# A nanobody against a RelE/StbE family toxin

A glutamate sits among hydrophobic and basic neighbours on a helix of the target, a RelE/StbE family mRNA interferase toxin from a type II toxin-antitoxin system. The structures and outcomes described here were all computed by a structure prediction model, and none was measured in a laboratory.

Target sequence: MYKLAIKEKLDKKFKKLQKKDKEMLRLIERKVRDILEDPYRFKPLRKPLQNKRRVHIGGSFVLIYEVNEEEKIVTLFDFDHHDNVYKIIPPIF

Starting nanobody: QVQLVESGGGLVQAEGSLRLSCLVSGDDFNYFPAGWYRQAPGKQREFVARIDTDDSTKYADSVRGRFTISKDNSKKTLYLQMGSLQPEDTAVYYCRLDSLLGYWGQGTQVTVSS

Folding the sequences together gives this model.
């Protein structure tokens, strides 16, 4: 079973969602369970970010995560509107 | 919908033992860490113990060496074995599933008499 880790910036977003949009957080939680059951079921991002994967939440939002298979850790990186997802992922260069 | 139901609380003499159980409904128990918290009258709820999905554990300093957290994934049940109980351990004990939403049980009273 994979362990779940959450980046600090995303954890702050989730805390805000708990207060302001609990139903969105419920949708996110359902997808996180799907990720933990099979972390490879959702598609990777395009190069050069192919070590990260994405899953759609509702119609307009995306959750970004990464899998460390050696340690059996799923790390949740960010959640945002799909128009914003590449703006908030740090450039690799 | 996740529900957590605690049992096993009660009145016990100082230096006694109790075992708390928490039955977790639904499938989420195996995917997220789980833990115990407690709240004494007039105090804030405080952390007691946590067990992760890899069975690693963490304890509050005040209970380390006296309390043991464990789980049975097939029974979807979380346990807290409490030994060497003291009057200061008197509280309502809550189980929690550390999912994103964070689900709580309704609590079970533990009272330790001197």
């Amino acid at each position: 079973m994979y362990k779940l880790a959450i980046k600090e910036k995303l954890d702050k977003k989730f805390k805000k969602l708990q207060k302001k949009d609990k139903e969105m957080l419920r949708l996110i939680e359902r997808k996180v369970r799907d990720i933990l059951e099979d972390p490879y079921r959702f598609k990777p991002l395009r190069k050069p970010l192919q070590n990260k994967r994405r899953v759609h939440i509702g119609g307009s939002f995306v959750l970004i995560y990464e899998v460390n298979e050696e340690e059996k850790i799923v790390t949740l990186f960010d959640f945002d509107h799909h128009d914003n997802v590449y703006k908030i992922i740090p450039p690799i260069f | 919908q996740v529900q957590l139901v605690e049992s096993g609380g009660g009145l016990v003499q100082a230096e006694g033992s109790l075992r708390l159980s928490c039955l977790v409904s639904g499938d989420d128990f195996n995917y997220f860490p789980a833990g115990w918290y407690r709240q004494a009258p007039g105090k804030q709820r405080e952390f007691v113990a946590r067990i992760d999905t890899d069975d690693s554990t963490k304890y509050a300093d005040s209970v380390r060496g006296r309390f043991t957290i464990s789980k049975d994934n097939s029974k979807k049940t979380l346990y807290l074995q409490m030994g060497s109980l003291q009057p200061e351990d008197t509280a309502v004990y809550y189980c929690r599933l550390d999912s994103l939403l964070g689900y709580w049980g309704q609590g079970t009273q533990v009272t330790v008499s001197s």

Positions are numbered sequentially along each chain, without an antibody numbering scheme. In the starting model, the binder's CDR3 hydrogen-bonded to that glutamate, target E29. CDR1 lay farther along the helix, around target R33, and CDR2 met the N-terminal strand at target K3. Each mutant carried one substitution in the binder and was compared with the reference, the best design up to that point.

## The helix face around target E29

The S99H mutant was set against the reference, and its predicted binding was far inferior. Serine 99 in CDR3 had hydrogen-bonded to target E29, whereas the histidine version could not be placed reliably on the target. An imidazole ring may have been too bulky to stand in for the small hydroxyl group.

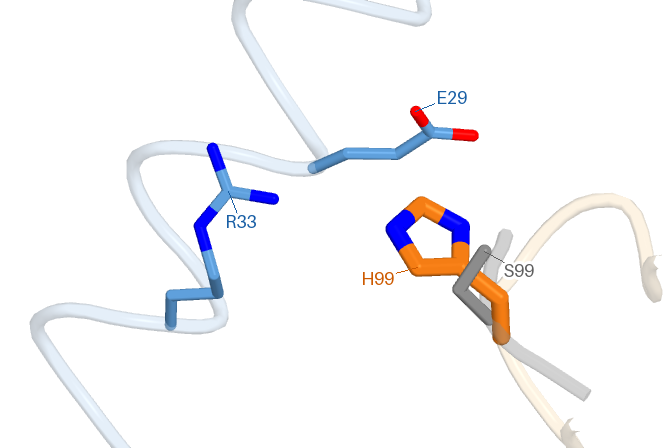
S99H beside target E29 and R33, with the old side chain gray, the new one orange and target residues blue. These views use one predicted model apiece and draw its polar contacts as dashes; the text goes by what most predictions agree on, which may be fewer bonds.

When L101N was introduced into CDR3, predicted binding stayed about the same. The leucine had rested against target K22, L25, R26 and E29. Asparagine gave up K22 and R26, but kept the backbone hydrogen bond to E29 and added one to Q18. Elsewhere, binder D28 gained a salt bridge to target R26, and binder Y31 a hydrogen bond to target E37. The polar gains perhaps offset the lost packing, and the reference kept its leucine.

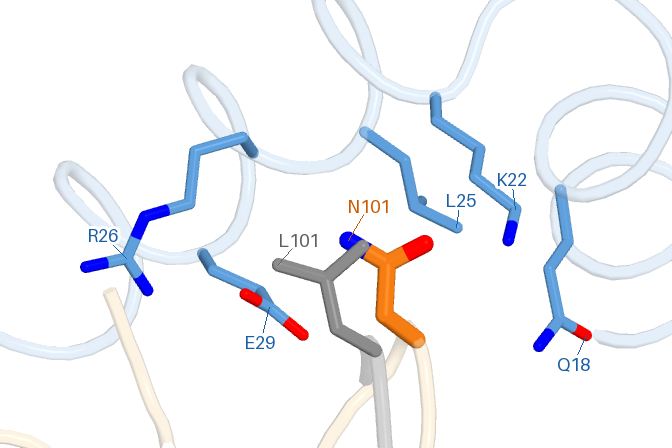
L101N with target Q18, K22, L25, R26 and E29.

With F32Y, modelled binding weakened sharply. The CDR1 phenylalanine had packed against target L4, E29 and V32, and the mutant had no dependable binding pose. Tyrosine adds only a hydroxyl, which suggests that this largely nonpolar spot lacked either room or a partner for it.

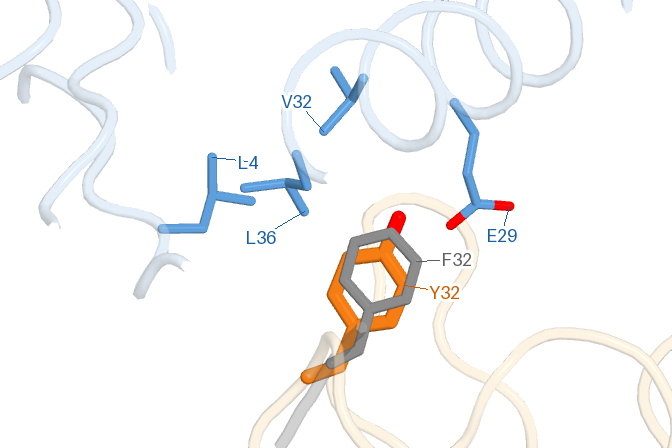
F32Y with target L4, E29, V32 and L36.

## CDR2 and the N-terminal strand

Set against the reference, the T53V mutant was predicted to bind better. Threonine had only grazed target M1, Y2 and K3, while valine packed against M1 and K3. The two residues are similar in shape, so exchanging a hydroxyl for a methyl probably suited the methionine and the hydrocarbon stem of the lysine. T53V was carried forward.

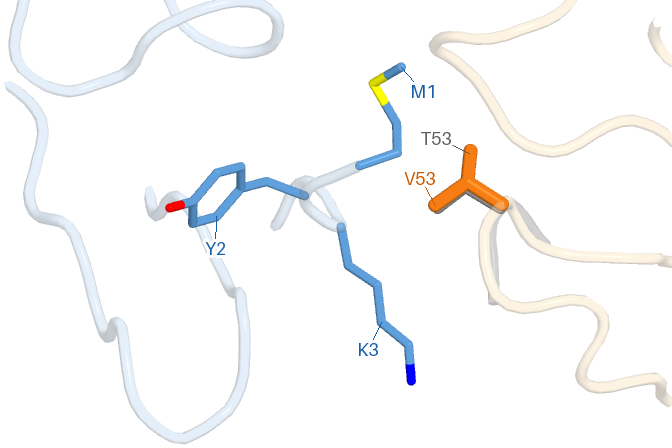
T53V with target M1, Y2 and K3.

Introducing D52W next door weakened predicted binding. The aspartate had made only marginal contact with target K3, and tryptophan packed against it. The added contact did not pay off, possibly because a negative charge near the lysine was worth more.

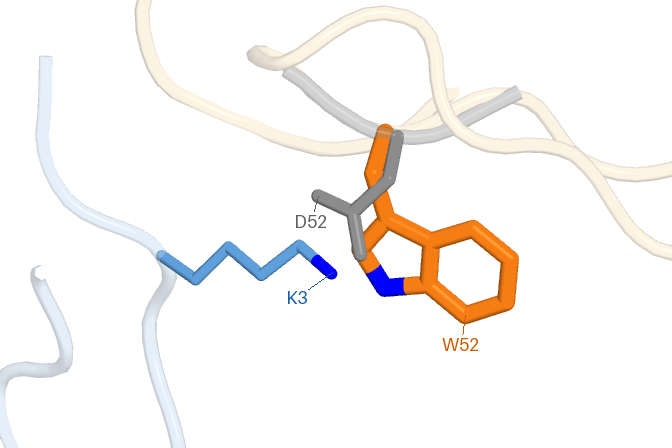
D52W beside target K3.

## CDR1 at target R33, CDR3 at target F14

With D28Y, computed binding improved. The CDR1 aspartate had formed a salt bridge with target R33, but it also sat close to the like charge of E29. Tyrosine packed against both residues, and binder Y103 gained packing on E29. A broad, neutral ring lying along these long side chains, without the repulsion, apparently outweighed the salt bridge. D28Y joined T53V in the reference.

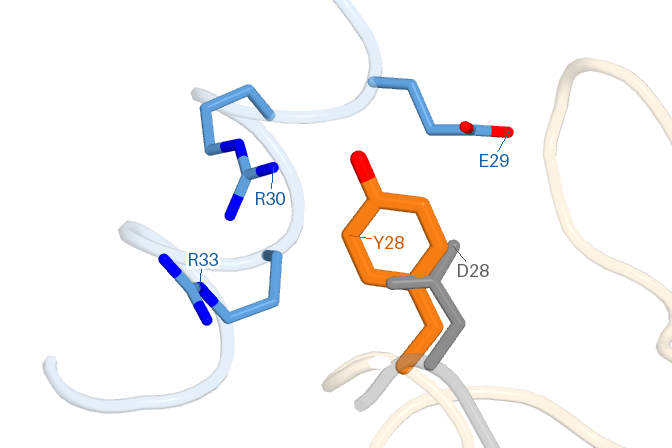
D28Y with target E29, R30 and R33.

The L100H mutant was far inferior to this reference in predicted binding. The CDR3 leucine had nestled against target F14, L25, I28 and E29, with its backbone hydrogen-bonded to E29. With histidine, the model found no convincing arrangement of the complex. A flat, polar ring was probably a poor match for this hydrophobic patch.

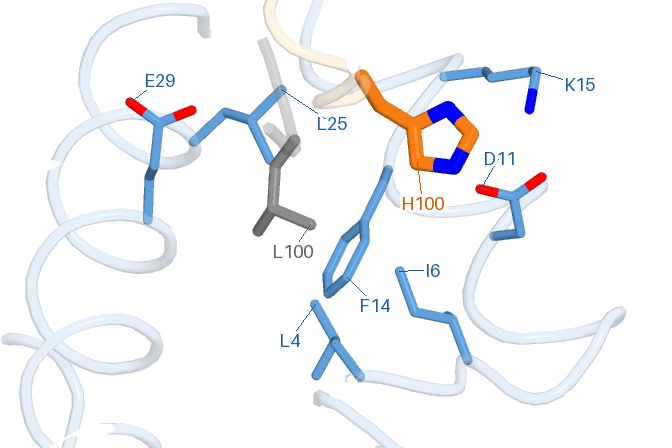
L100H, laid onto the earlier design's pose, with target L4, I6, D11, F14, K15, L25 and E29.

## The edge of the site at target K3

When D52N was introduced into CDR2, predicted binding fell steeply. Asparagine made no lasting contact with the target, where aspartate had brushed K3, and binder L101 lost its packing on target K22. Both replacements at position 52 removed a negative charge, so attraction to the lysine or a role in shaping the loop may have mattered. The sparse contacts did not explain the size of the drop.

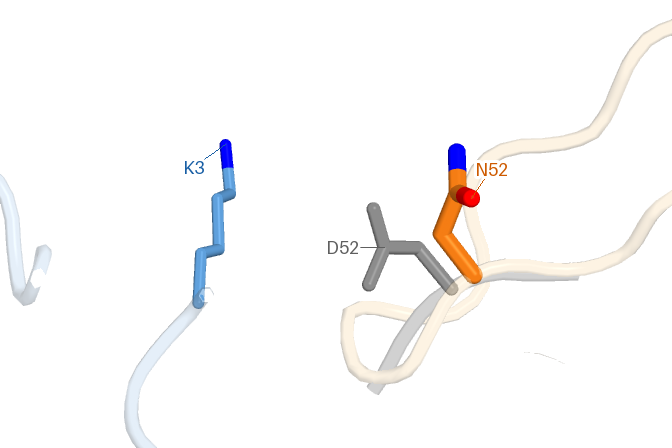
D52N beside target K3.

## CDR3 between target Q18 and E29

With G102K, modelled binding improved. Glycine had been at the very fringe of target E29, and lysine had no persistent target contact. Binder F32 gained packing on target R33, while binder L101 lost a backbone hydrogen bond it had been making to target Q18. These shifts offered no clear explanation, although replacing a flexible glycine may have steadied the loop. G102K became part of the reference.

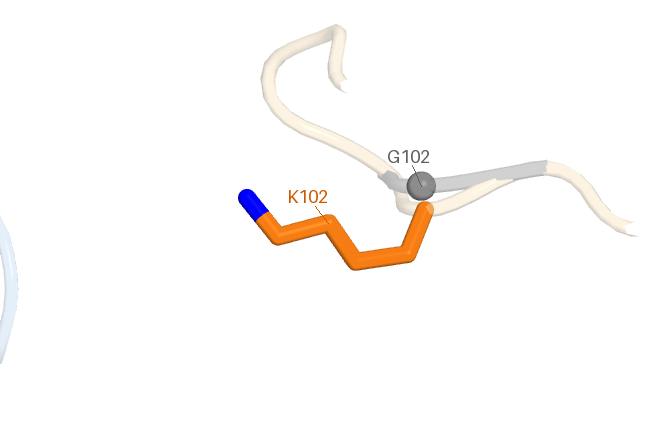
G102K, with no target residue close enough to be drawn.

Against the updated reference, the L101K mutant had inferior predicted binding. Leucine had spanned target Q18, K22, L25, R26 and E29. Lysine touched only Q18, to which it hydrogen-bonded, and the backbone bonds from binder positions 100 and 101 to target E29 both disappeared. Binder F32 also traded target R33 for L4. Repulsion from target K22 and R26 may have displaced the loop.

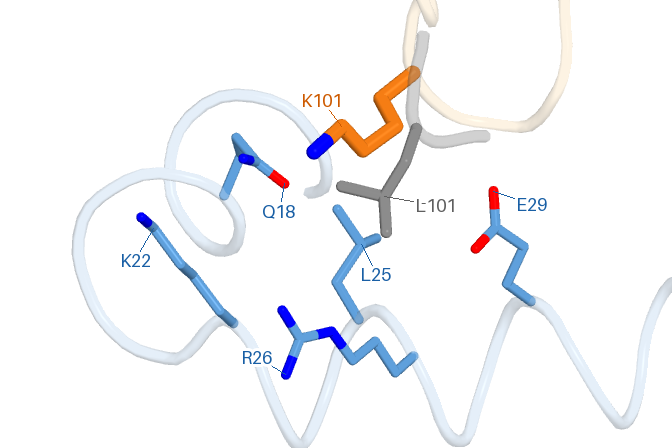
L101K with target Q18, K22, L25, R26 and E29.

Introducing L101D weakened predicted binding severely. In place of the leucine's broad contact along the helix, there was no trustworthy pose. The basic neighbours might have welcomed an acid, but position 101 also lay against target L25 and E29. Since neutral asparagine had been tolerated in an earlier reference, charge of either sign seemed to be the difficulty.

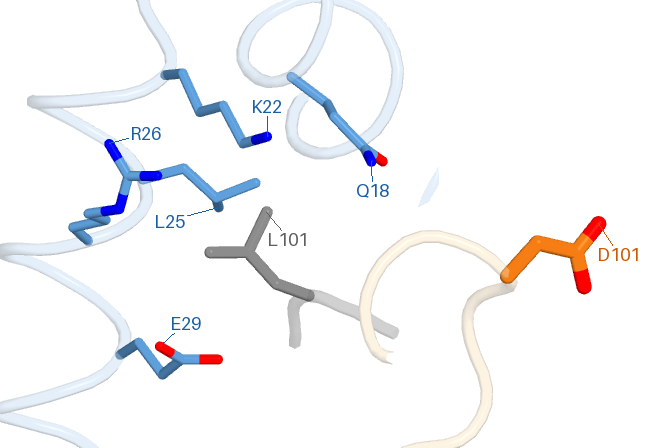
L101D, laid onto the earlier design's pose, with target Q18, K22, L25, R26 and E29.

## The aromatic residues along the helix

With Y28G, computed binding weakened greatly. The tyrosine by then covered target E29, R30 and R33, whereas glycine scarcely reached R33. Binder F32 shifted from target L36 toward L4 and E29, binder S99 lost packing on E29, and binder L100 lost target V32. A new hydrogen bond from binder Y31 to target E37 did not compensate. The ring therefore seemed to contribute more than the mere absence of an acid.

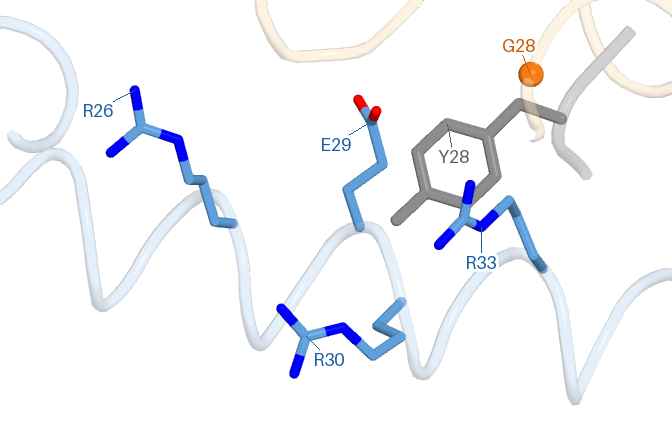
Y28G with target R26, E29, R30 and R33.

The Y28H mutant was also far inferior to the reference in predicted binding. Histidine packed against target E29 and hydrogen-bonded to it, but left R30 and R33 uncovered, and binder L100 again lost target V32. Tyrosine's reach across the arginines was probably worth more than another bond to the glutamate.

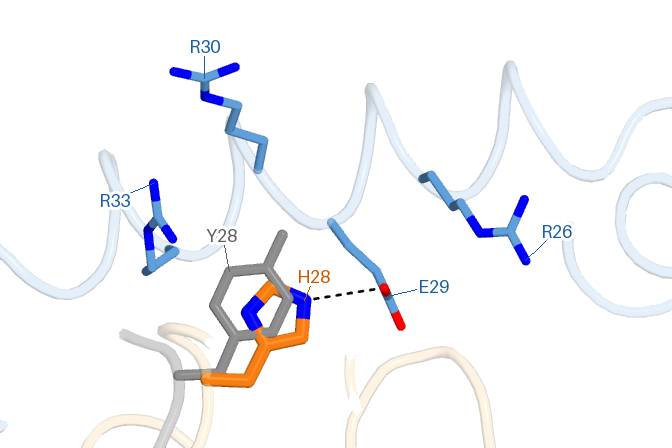
Y28H with target R26, E29, R30 and R33.

When F32Q was introduced, predicted binding dropped heavily. In this reference the phenylalanine sat against target V32, R33 and L36, and glutamine left the binder's placement uncertain. A flexible, polar amide was presumably unable to replace the ring on that mostly hydrophobic surface.

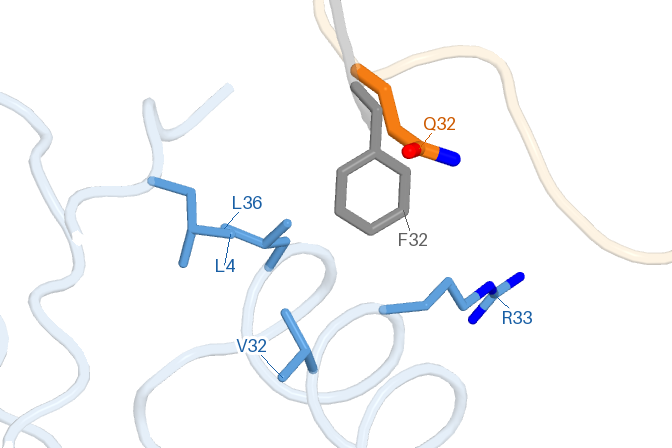
F32Q, laid onto the earlier design's pose, with target L4, V32, R33 and L36.

With Y103N, modelled binding weakened by a wide margin. The CDR3 tyrosine had both packed against target E29 and hydrogen-bonded to it, and the mutant yielded no reliable complex. Asparagine can form hydrogen bonds too, but it was probably too short to reach and offered little packing surface.

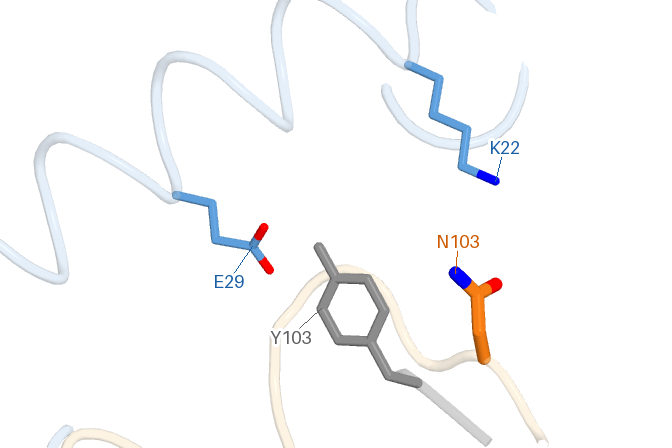
Y103N, laid onto the earlier design's pose, with target K22 and E29.

Set against the reference, the F32L mutant was predicted to bind far worse. Phenylalanine's contacts with target V32, R33 and L36 again gave way to an unresolved pose, although leucine is also hydrophobic. Together with the tyrosine and glutamine results, this suggested a need for the particular shape of an unsubstituted, nonpolar ring.

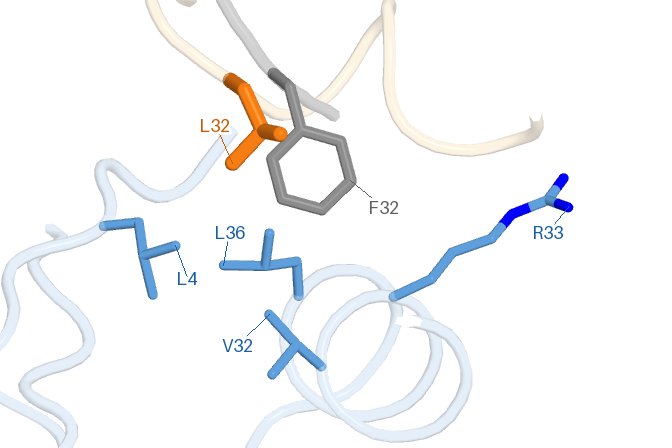
F32L with target L4, V32, R33 and L36.

## The whole interface

The best design combined D28Y, T53V and G102K. Its interface was modelled with confidence, and it was predicted to bind far better than the starting nanobody.

Final sequence: QVQLVESGGGLVQAEGSLRLSCLVSGDYFNYFPAGWYRQAPGKQREFVARIDVDDSTKYADSVRGRFTISKDNSKKTLYLQMGSLQPEDTAVYYCRLDSLLKYWGQGTQVTVSS

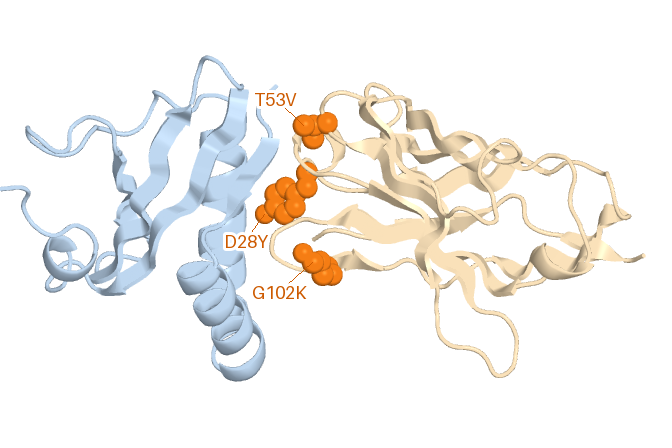
The final complex, with the target pale blue, the binder pale orange and the side chains that differ from the start as orange spheres.

The predictions favored a binder that surrounded target E29 with neutral hydrogen-bonding groups: a small hydroxyl at 99, the long aromatic reach of Y103, and the backbone of 100 and 101. Leucine at 100 suited target F14, L25, I28 and V32, while 101 did best with an uncharged side chain, either leucine or asparagine. Lysine at 102 was preferred to glycine despite making no steady contact.

In CDR1, the models favored phenylalanine at 32 and tyrosine at 28, the latter lying across target E29, R30 and R33. Binder D27 paired with those arginines in the final model, and Y31 packed against target M1, R33, L36 and E37, though neither position was varied. In CDR2, a small hydrophobic residue at 53 and aspartate at 52 were preferred, beside the untested salt bridge from binder D54 to target K3.

The predictions argued against histidine at 99 or 100, charge at 101, an acidic or smaller residue at 28, loss of the acid at 52 or the ring at 103, and even conservative substitutions for binder F32.